Reading the interface between a nanobody and a cupin protein

The binder, a nanobody, covered a patch of strands, loops and short helices on a cupin domain-containing protein from Ideonella sp. This surface mixed many acidic side chains with a few arginines and nonpolar residues. No experimental measurements were used: all structures and binding effects are computational predictions.

Target sequence: MSQATPAVIRFDPAPAAAPEIDHPRPERREVGDPERRTWVLYDNAAEGLATGIWECDPGQWKIEFGPREHEYFIVLDGLCRVHDAAGRVESFGPGQAVFLPPNFKGSFEVVERMRKHFVIVER

Starting binder: EVQLVESGGGLVQAGGSLRLSCVASGITSKLLYMAWYRQPPGNERDWVATIMVNSTAYADSVKGRFTVSRDNAKNTLYLQMNSLEPEDTATYYCWDRFFQIWGQGTLVTVSS

Predicted complex (target, then binder):
């Protein structure tokens, strides 16, 4: 059995595989009960890394990052807002990128049904 | 309601084995990114093992002795712990990254 050569992984706009579907936990919900759709396209548990495509219907829920959690994402479609613990709000639309740092506490708001490409790292 | 419930902890002699379970209730989706952490008495919570869709990883202190696995049909995460040492004494927690939820913990005590 030969060792396969590493290949790039395309982030296809129309993934063939079905996504995993979930919703924010009831105790964290602030607005609505949005469906979230996740395609994990690559992961490496040794590096604490996962990346893929995520979609979400409009809604808002509390988020809390641990001391080793990092997320980068870029918005491909739709509109989101990130609310921090001090009440500051930042909006992000297509082509805009976001870094959520360790220990971040706040809320994630999906204003218009959105899609993002994400990379999360927990080390 | 969505919750994670650990079980399988207890008192065991050094060199022994335990298998911890973490049952995800109120969830019908596959679990994509799960981890085990432990909190030794009087210390901070430490990472033990991670299981993702296509990969697993372990802290250096448990490599070769602990194995993480998942049974998606039962929505259950397992931690098989072999060759236990007194330093493994801790409350063990499971964590789901995407639901951002911790279990209540299960205590493991390893006597010398």
């Amino acid at each position: 059995m030969s060792q396969a050569t590493p290949a790039v992984i395309r982030f296809d706009p129309a993934p063939a595989a079905a996504p995993e579907i979930d919703h924010p936990r009831p105790e964290r919900r602030e607005v609505g009960d949005p469906e979230r759709r996740t395609w994990v396209l690559y992961d490496n548990a040794a590096e604490g890394l996962a990346t893929g495509i995520w979609e979400c219907d409009p809604g808002q829920w509390k988020i809390e990052f641990g001391p080793r959690e990092h997320e980068y994402f870029i918005v491909l479609d739709g509109l989101c807002r990130v609310h921090d613990a001090a009440g500051r709000v930042e909006s992000f639309g297509p082509g805009q990128a976001v870094f959520l740092p360790p220990n971040f506490k706040g809320s994630f708001e999906v204003v218009e049904r959105m899609r993002k490409h994400f990379v999360i790292v927990e080390r | 309601e969505v919750q994670l419930v650990e079980s399988g902890g207890g008192l065991v002699q050094a060199g022994g084995s335990l298998r911890l379970s973490c049952v995800a209730s109120g969830i019908t989706s596959k679990l994509l990114y799960m981890a085990w952490y432990r909190q030794p008495p009087g210390n901070e919570r430490d990472w033990v093992a991670t299981i993702m869709v296509n990969s697993t990883a372990y802290a250096d202190s448990v490599k070769g002795r602990f194995t993480v696995s998942r049974d998606n049909a039962k929505n259950t995460l397992y931690l098989q712990m072999n060759s236990l040492e007194p330093e493994d004494t801790a409350t063990y927690y499971c964590w789901d990254r995407f639901f951002q939820i911790w279990g209540q913990g299960t205590l493991v005590t390893v006597s010398s």

Numbering runs sequentially along each chain, without an antibody scheme. Initially, CDR1 lay against target E20, T38, V40, I120 and E122, CDR2 followed the stretch from V40 to L49, and CDR3 reached D22, R25, R28, R36, E69 and I120. Below, mutated residues belong to the binder, and the partners they touch belong to the target. Each mutant was made from the running best, initially the starting binder, and compared with it.

1. The first mutant was M52->N/Q100->W. In CDR2, M52 rested on target D43, A45, G48 and L49; in CDR3, Q100 hydrogen-bonded to R25, R28 and E64. The mutant was predicted to lower affinity sharply and was dropped. No reliable complex emerged. Losing methionine's nonpolar packing or crowding tryptophan into a polar site could each have been responsible.

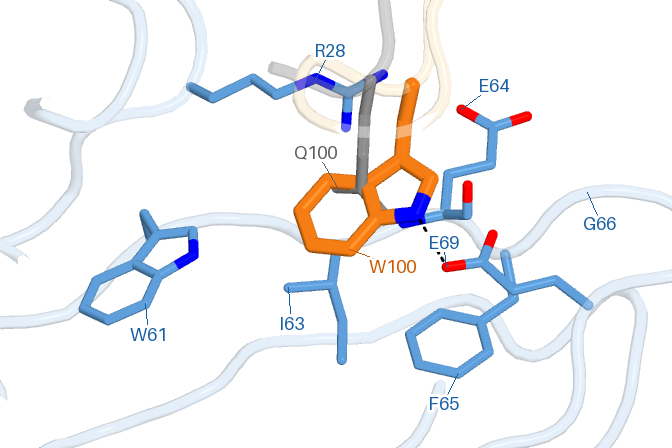
Binder Q100->W near target R28, E64 and E69, with the old side chain gray, the new one orange and target residues blue. Dashes in these pictures mark polar contacts in a single prediction; the text goes by what most predictions agree on, which may be fewer bonds.

2. In L32->I/F99->Q, the CDR1 leucine had touched target E20, T38 and V40, while the CDR3 phenylalanine lay on D22 and bonded through its backbone to R25. The pair made a better predicted binder and became the running best. I32 retained only E20, but Q99 kept the R25 bond and added one to the H23 backbone. Its amide plausibly suited the loop's exposed backbone, although neither mutation was tested alone.

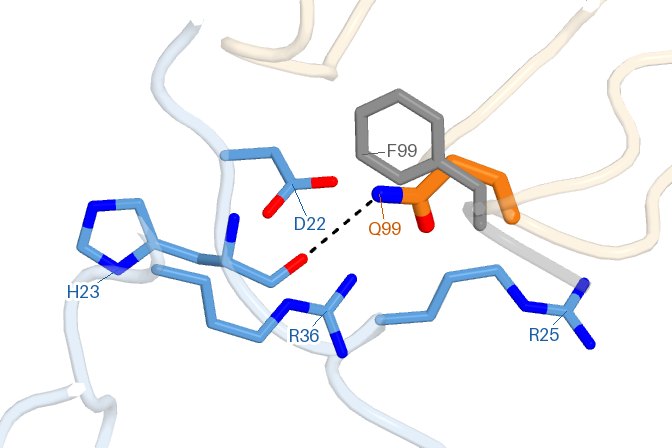
Binder F99->Q beside target D22, H23 and R25.

3. Y33->F/Q99->Y altered the CDR1 tyrosine, which touched target I120 and hydrogen-bonded to E122, and the glutamine bonded to H23 and R25. The modelled binder held the target less firmly, so neither mutation was kept. F33, lacking a hydroxyl, only grazed G48 and E122, and Y99 missed H23. Either lost hydrogen bond may have mattered.

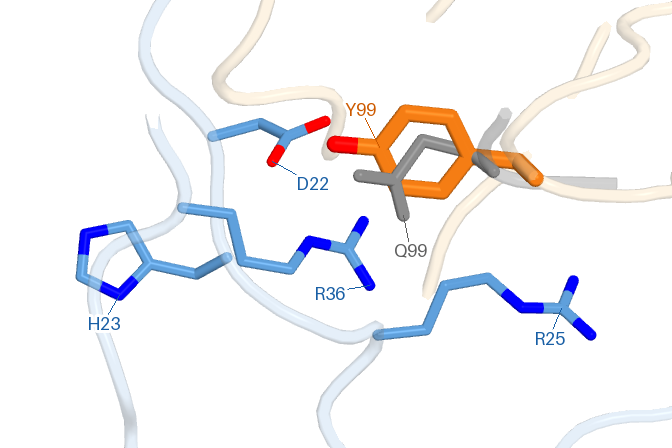
Binder Q99->Y beside target D22, H23 and R25.

4. S55->N/T56->Y fell in CDR2, where S55 hydrogen-bonded to target D43 and the A45 backbone, and T56 merely brushed A45. Binding was expected to weaken greatly, and the mutant was discarded. Its placement on the target was uncertain. Serine's short reach may have been needed so close to the target backbone, though the bulky tyrosine was also a suspect.

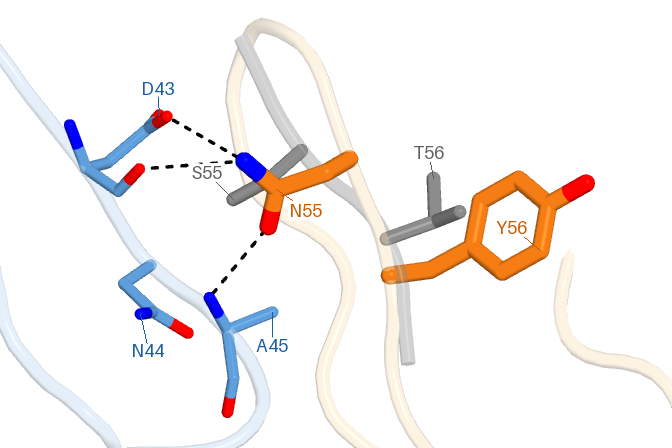
Binder S55->N/T56->Y near target D43, N44 and A45.

5. In T28->I/N54->T, the CDR1 threonine had skimmed target I21 through H23, and the CDR2 asparagine had bonded to D43 through its backbone. Predicted affinity was roughly preserved, and the running best stood. I28 remained peripheral, while T54 added a side-chain bond to D43. Such a bond may gain little when it displaces bonds to water.

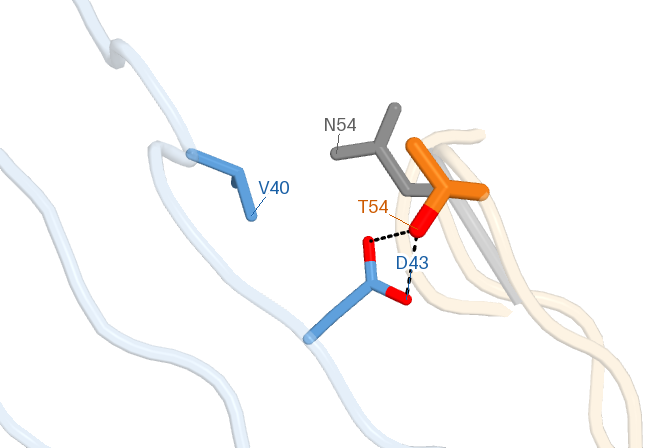
Binder N54->T near target V40 and D43.

6. Y33->F/S55->P replaced the tyrosine bonded to target E122 and the serine bonded to D43 and A45. The result was a far poorer predicted binder, which was set aside. No trustworthy arrangement was found. Proline has neither a hydroxyl nor a backbone NH, so it probably disrupted the bonding at position 55.

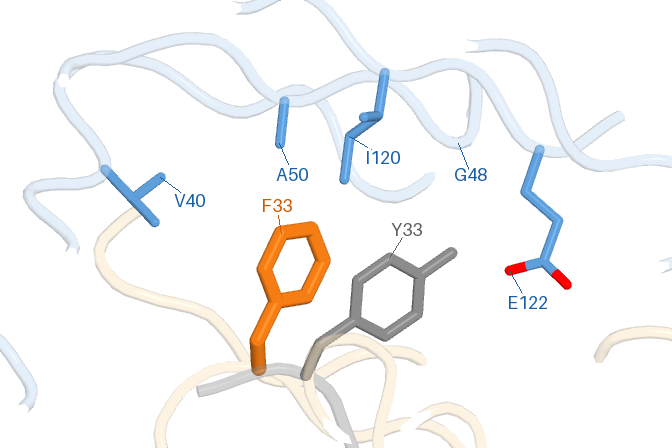
Binder Y33->F among target A50, I120 and E122.

7. M52->F/V53->E/Q100->A changed the methionine lying along target D43 to L49, the valine resting on V40, and the glutamine bonded to R25, R28 and E64. The binder was computed to hold far less firmly and was not retained. Without a dependable structure the cause stayed open, but glutamate near nonpolar V40 and acidic D43 seemed a poor match.

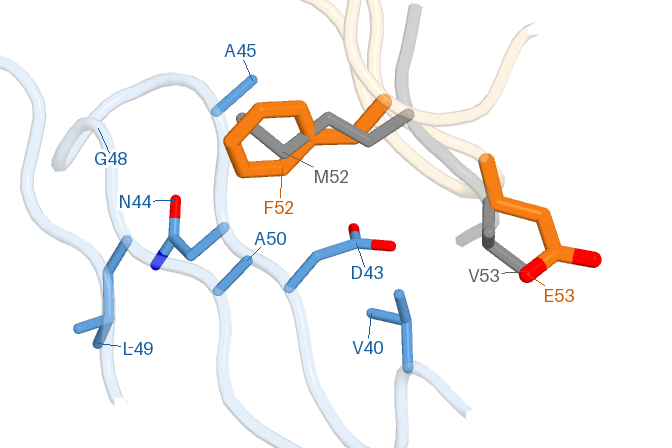
Binder M52->F/V53->E near target V40, D43, A45 and L49.

8. I32->L/Q99->Y changed the isoleucine against target E20 and the glutamine bonded to H23 and R25. Binding was expected to weaken, so the running best stayed. L32 regained T38 and V40, while Y99 leaned on D22 and missed H23. As in mutant 3, tyrosine at 99 accompanied a decline, suggesting that it suited this loop less than glutamine did.

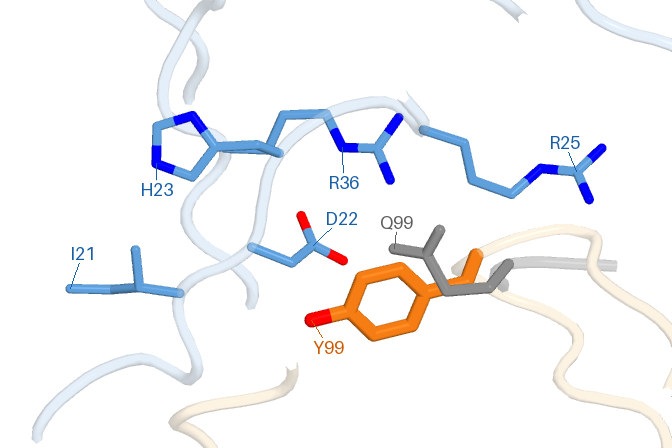
Binder Q99->Y near target I21, D22, H23 and R25.

9. In V53->N/N54->K/Q99->T, V53 had touched target V40, both CDR2 residues had made backbone bonds to D43, and Q99 had engaged H23 and R25. The mutant was predicted to lower affinity and was dropped. N53 bonded to D43 but left V40, K54 formed no salt bridge, and T99 lost H23. Binder S55 also lost its backbone bond to D43, so a loosened CDR2 may have contributed.

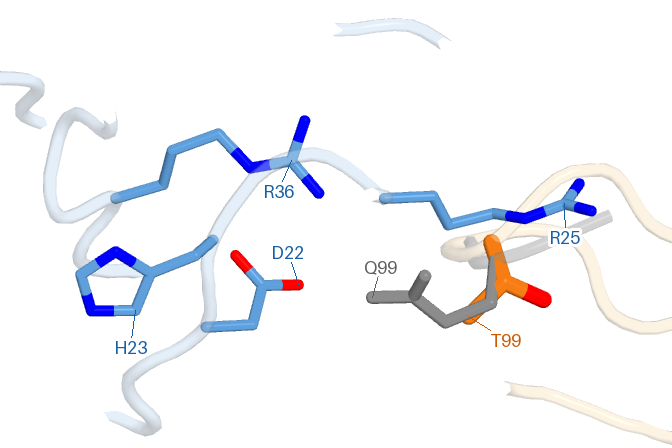
Binder Q99->T beside target D22, H23 and R25.

10. V53->I/R97->K exchanged the valine on target V40 and the CDR3 arginine salt-bridged to E69 and E122. This gave a roughly equivalent predicted binder and was not adopted. Both replacements reproduced the old contacts, presumably because they conserved nonpolar character and charge. Binder Y33 lost its E122 bond at no evident cost.

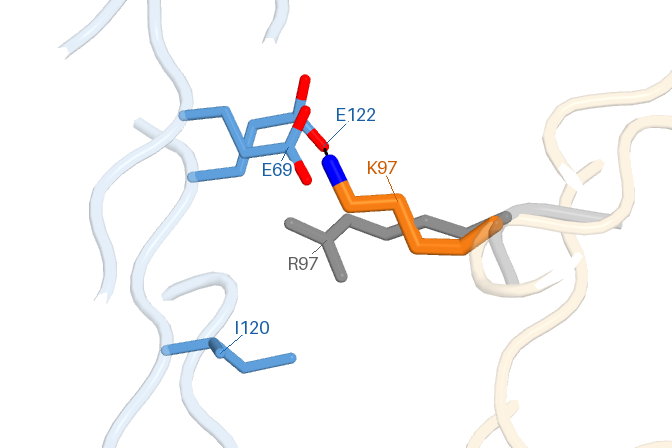
Binder R97->K near target E69, I120 and E122.

11. In Y33->F/T56->A/A57->G, the tyrosine had contacted target I120 and E122, T56 had grazed A45, and A57 had rested on A45 and A46. The modelled binder held more firmly and became the running best. F33 settled on A50, the smaller CDR2 residues only brushed the alanines, and binder K30 and F98 regained backbone bonds to E20 and R36. Since F33 had also appeared in weaker mutants, its effect probably depended on its companions; trimming CDR2 may have eased the fit.

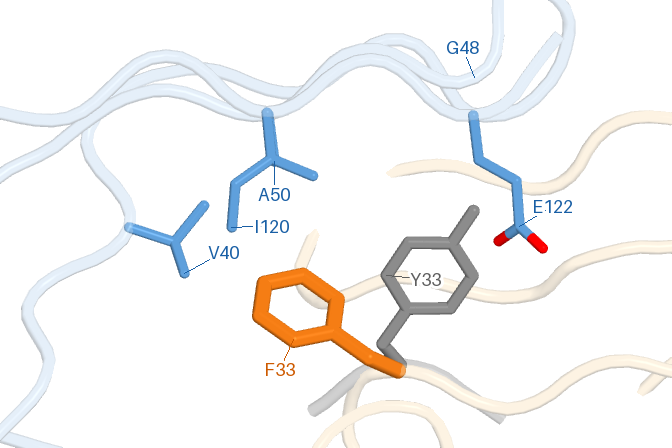
Binder Y33->F among target V40, A50, I120 and E122.

12. F33->V/A56->F removed the ring on target A50 and enlarged a residue at the fringe of A45 and A46. Binding was expected to weaken, and the mutant was discarded. V33 made no lasting contact, and F56 stayed marginal. Valine was probably too short to reach the target.

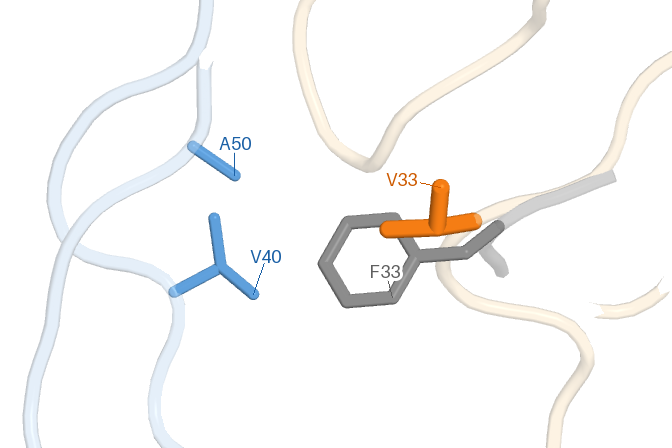
Binder F33->V near target V40 and A50.

13. F33->Q/G57->D/I101->T altered the ring on target A50, the glycine beside A45 and A46, and a CDR3 isoleucine grazing R25. Predicted affinity fell steeply, leaving the running best unchanged. The complex could not be modelled with confidence. A polar residue at 33 or a negative charge near this acidic surface could have been the cause.

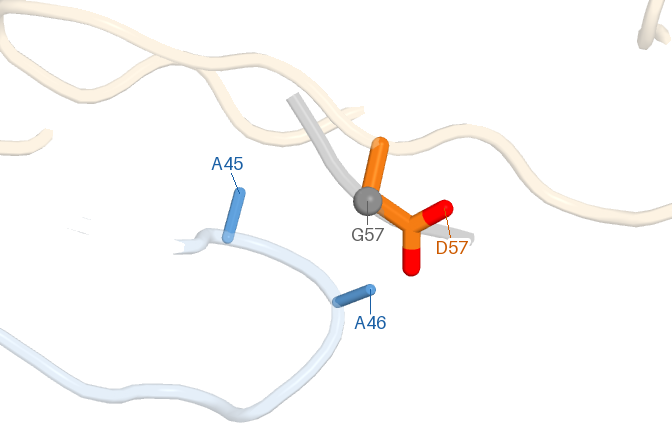
Binder G57->D near target A45 and A46.

14. In K30->Q/Q99->I, the CDR1 lysine had lain against target E20 and bonded to it through its backbone, while Q99 had bonded to H23 and R25. The pair made a poorer predicted binder and was dropped. Q30 kept only the backbone bond, and I99 touched R25 without hydrogen bonding. The lost bonds and the lost positive charge near E20 were both plausible costs.

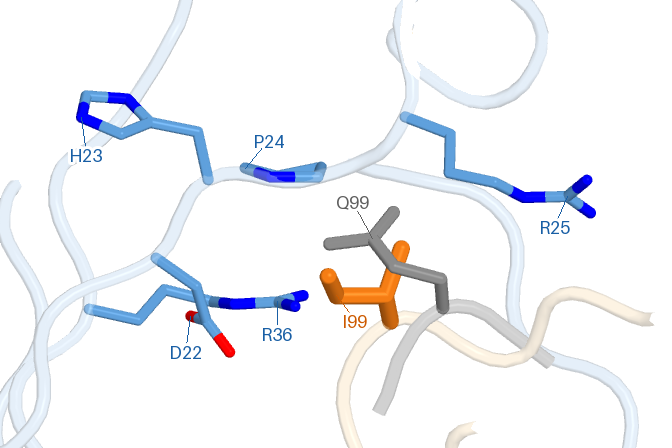
Binder Q99->I beside target H23, P24 and R25.

15. I32->R/G57->E replaced the isoleucine against target E20 and the glycine beside A45 and A46. The binder was computed to hold far less firmly and was set aside. No credible complex was obtained. Arginine may have been too long despite the favorable charge of E20, but an acid at 57 was also shared with mutant 13.

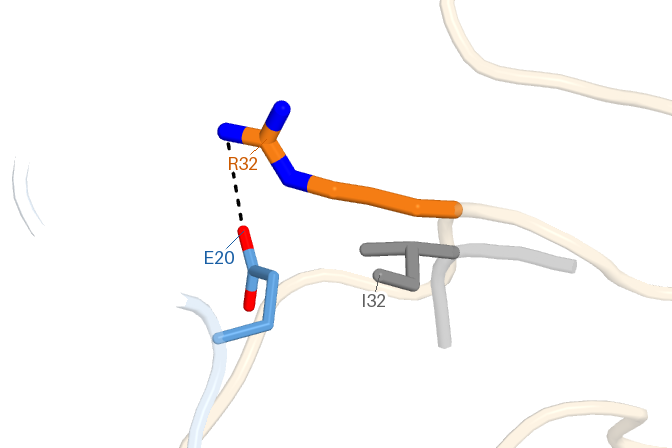
Binder I32->R near target E20.

16. R97->F/Q99->F changed the arginine, now touching target I120 and salt-bridged to E122, and the glutamine bonded to H23 and R25. Binding was expected to persist about unchanged, and the running best stood. F97 lay on E122, F99 lay on D22 and R25, and binder T50 gained a bond to E122. New contacts apparently offset the lost polar ones, so neither old side chain seemed indispensable.

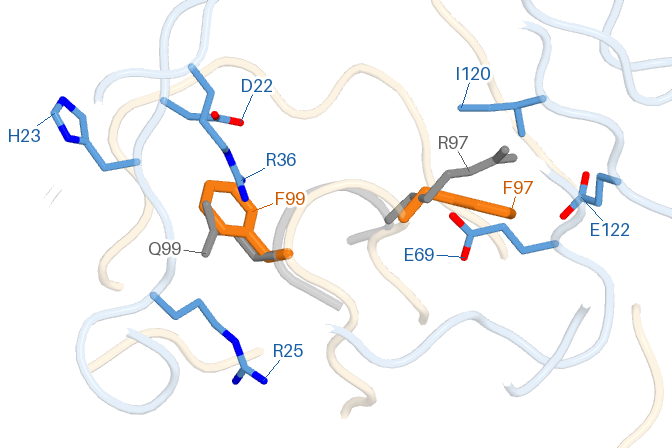
Binder R97->F/Q99->F near target D22, R25, I120 and E122.

17. In L31->I/N54->Y, the CDR1 leucine had no stable partner, and N54 offered only its backbone bond to target D43. The mutant was predicted to enhance affinity and became the running best. I31 also stayed clear of the target, whereas Y54 kept the bond, spread over V40, L41 and D43, and hydrogen-bonded to the V40 backbone. Tyrosine was the likelier contributor, covering surface that threonine and lysine had not.

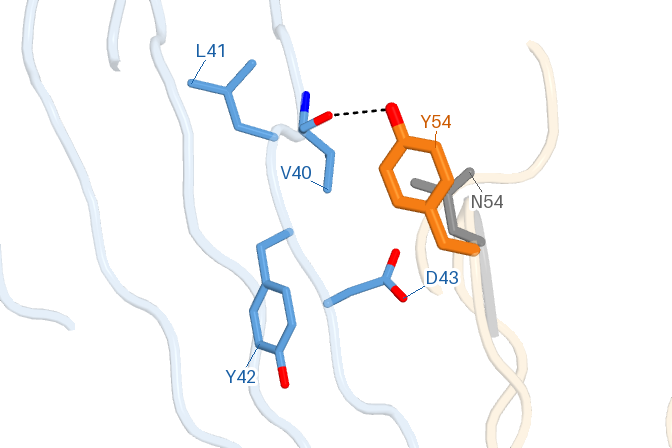
Binder N54->Y against target V40, L41 and D43.

18. S29->R/A56->K replaced a CDR1 serine skimming target E20 through D22 and the alanine skimming A45 and A46. The pair made a better predicted binder and was carried forward. R29 lay along E20, I21 and D22 and formed a salt bridge with D22, while K56 remained peripheral. Arginine's reach and charge probably suited this acidic strand, though lysine may have added general attraction.

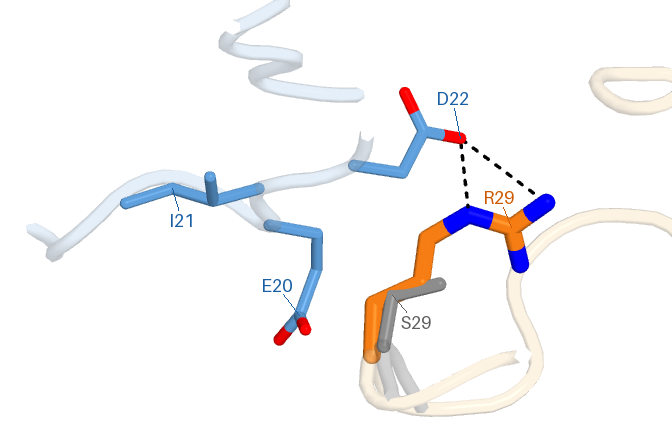
Binder S29->R along target E20, I21 and D22.

Mutant 18 was the overall best, predicted to bind far better than the start, with a confidently modelled interface. It carried S29->R/L31->I/L32->I/Y33->F/N54->Y/T56->K/A57->G/F99->Q.

Final binder: EVQLVESGGGLVQAGGSLRLSCVASGITRKIIFMAWYRQPPGNERDWVATIMVYSKGYADSVKGRFTVSRDNAKNTLYLQMNSLEPEDTATYYCWDRFQQIWGQGTLVTVSS

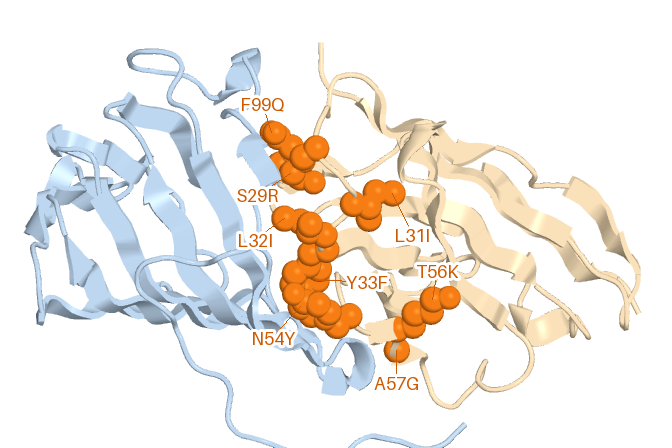
The final complex, with the target pale blue, the binder pale orange and side chains differing from the start as orange spheres.

Since mutations always came in groups, the lessons for single positions remained inferences. The predictions favored a binder whose CDR2 followed target V40 to A50, with methionine at 52, a branched nonpolar residue at 53, tyrosine at 54 and serine at 55 beside D43. In CDR1 they favored positive residues at 29 and 30 facing target E20 and D22, isoleucine at 32, and an aromatic ring at 33 near A50 and I120. In CDR3 they favored glutamines at 99 and 100 bonding to target H23, R25 and R28, with F98 on I120; position 97 tolerated arginine, lysine or, alongside F99, phenylalanine. They counted against acids at 57, polar or acidic residues at 53, aromatic rings at 56, valine or glutamine at 33, tyrosine, threonine or isoleucine at 99, and the replacements tried for M52, S55 and Q100.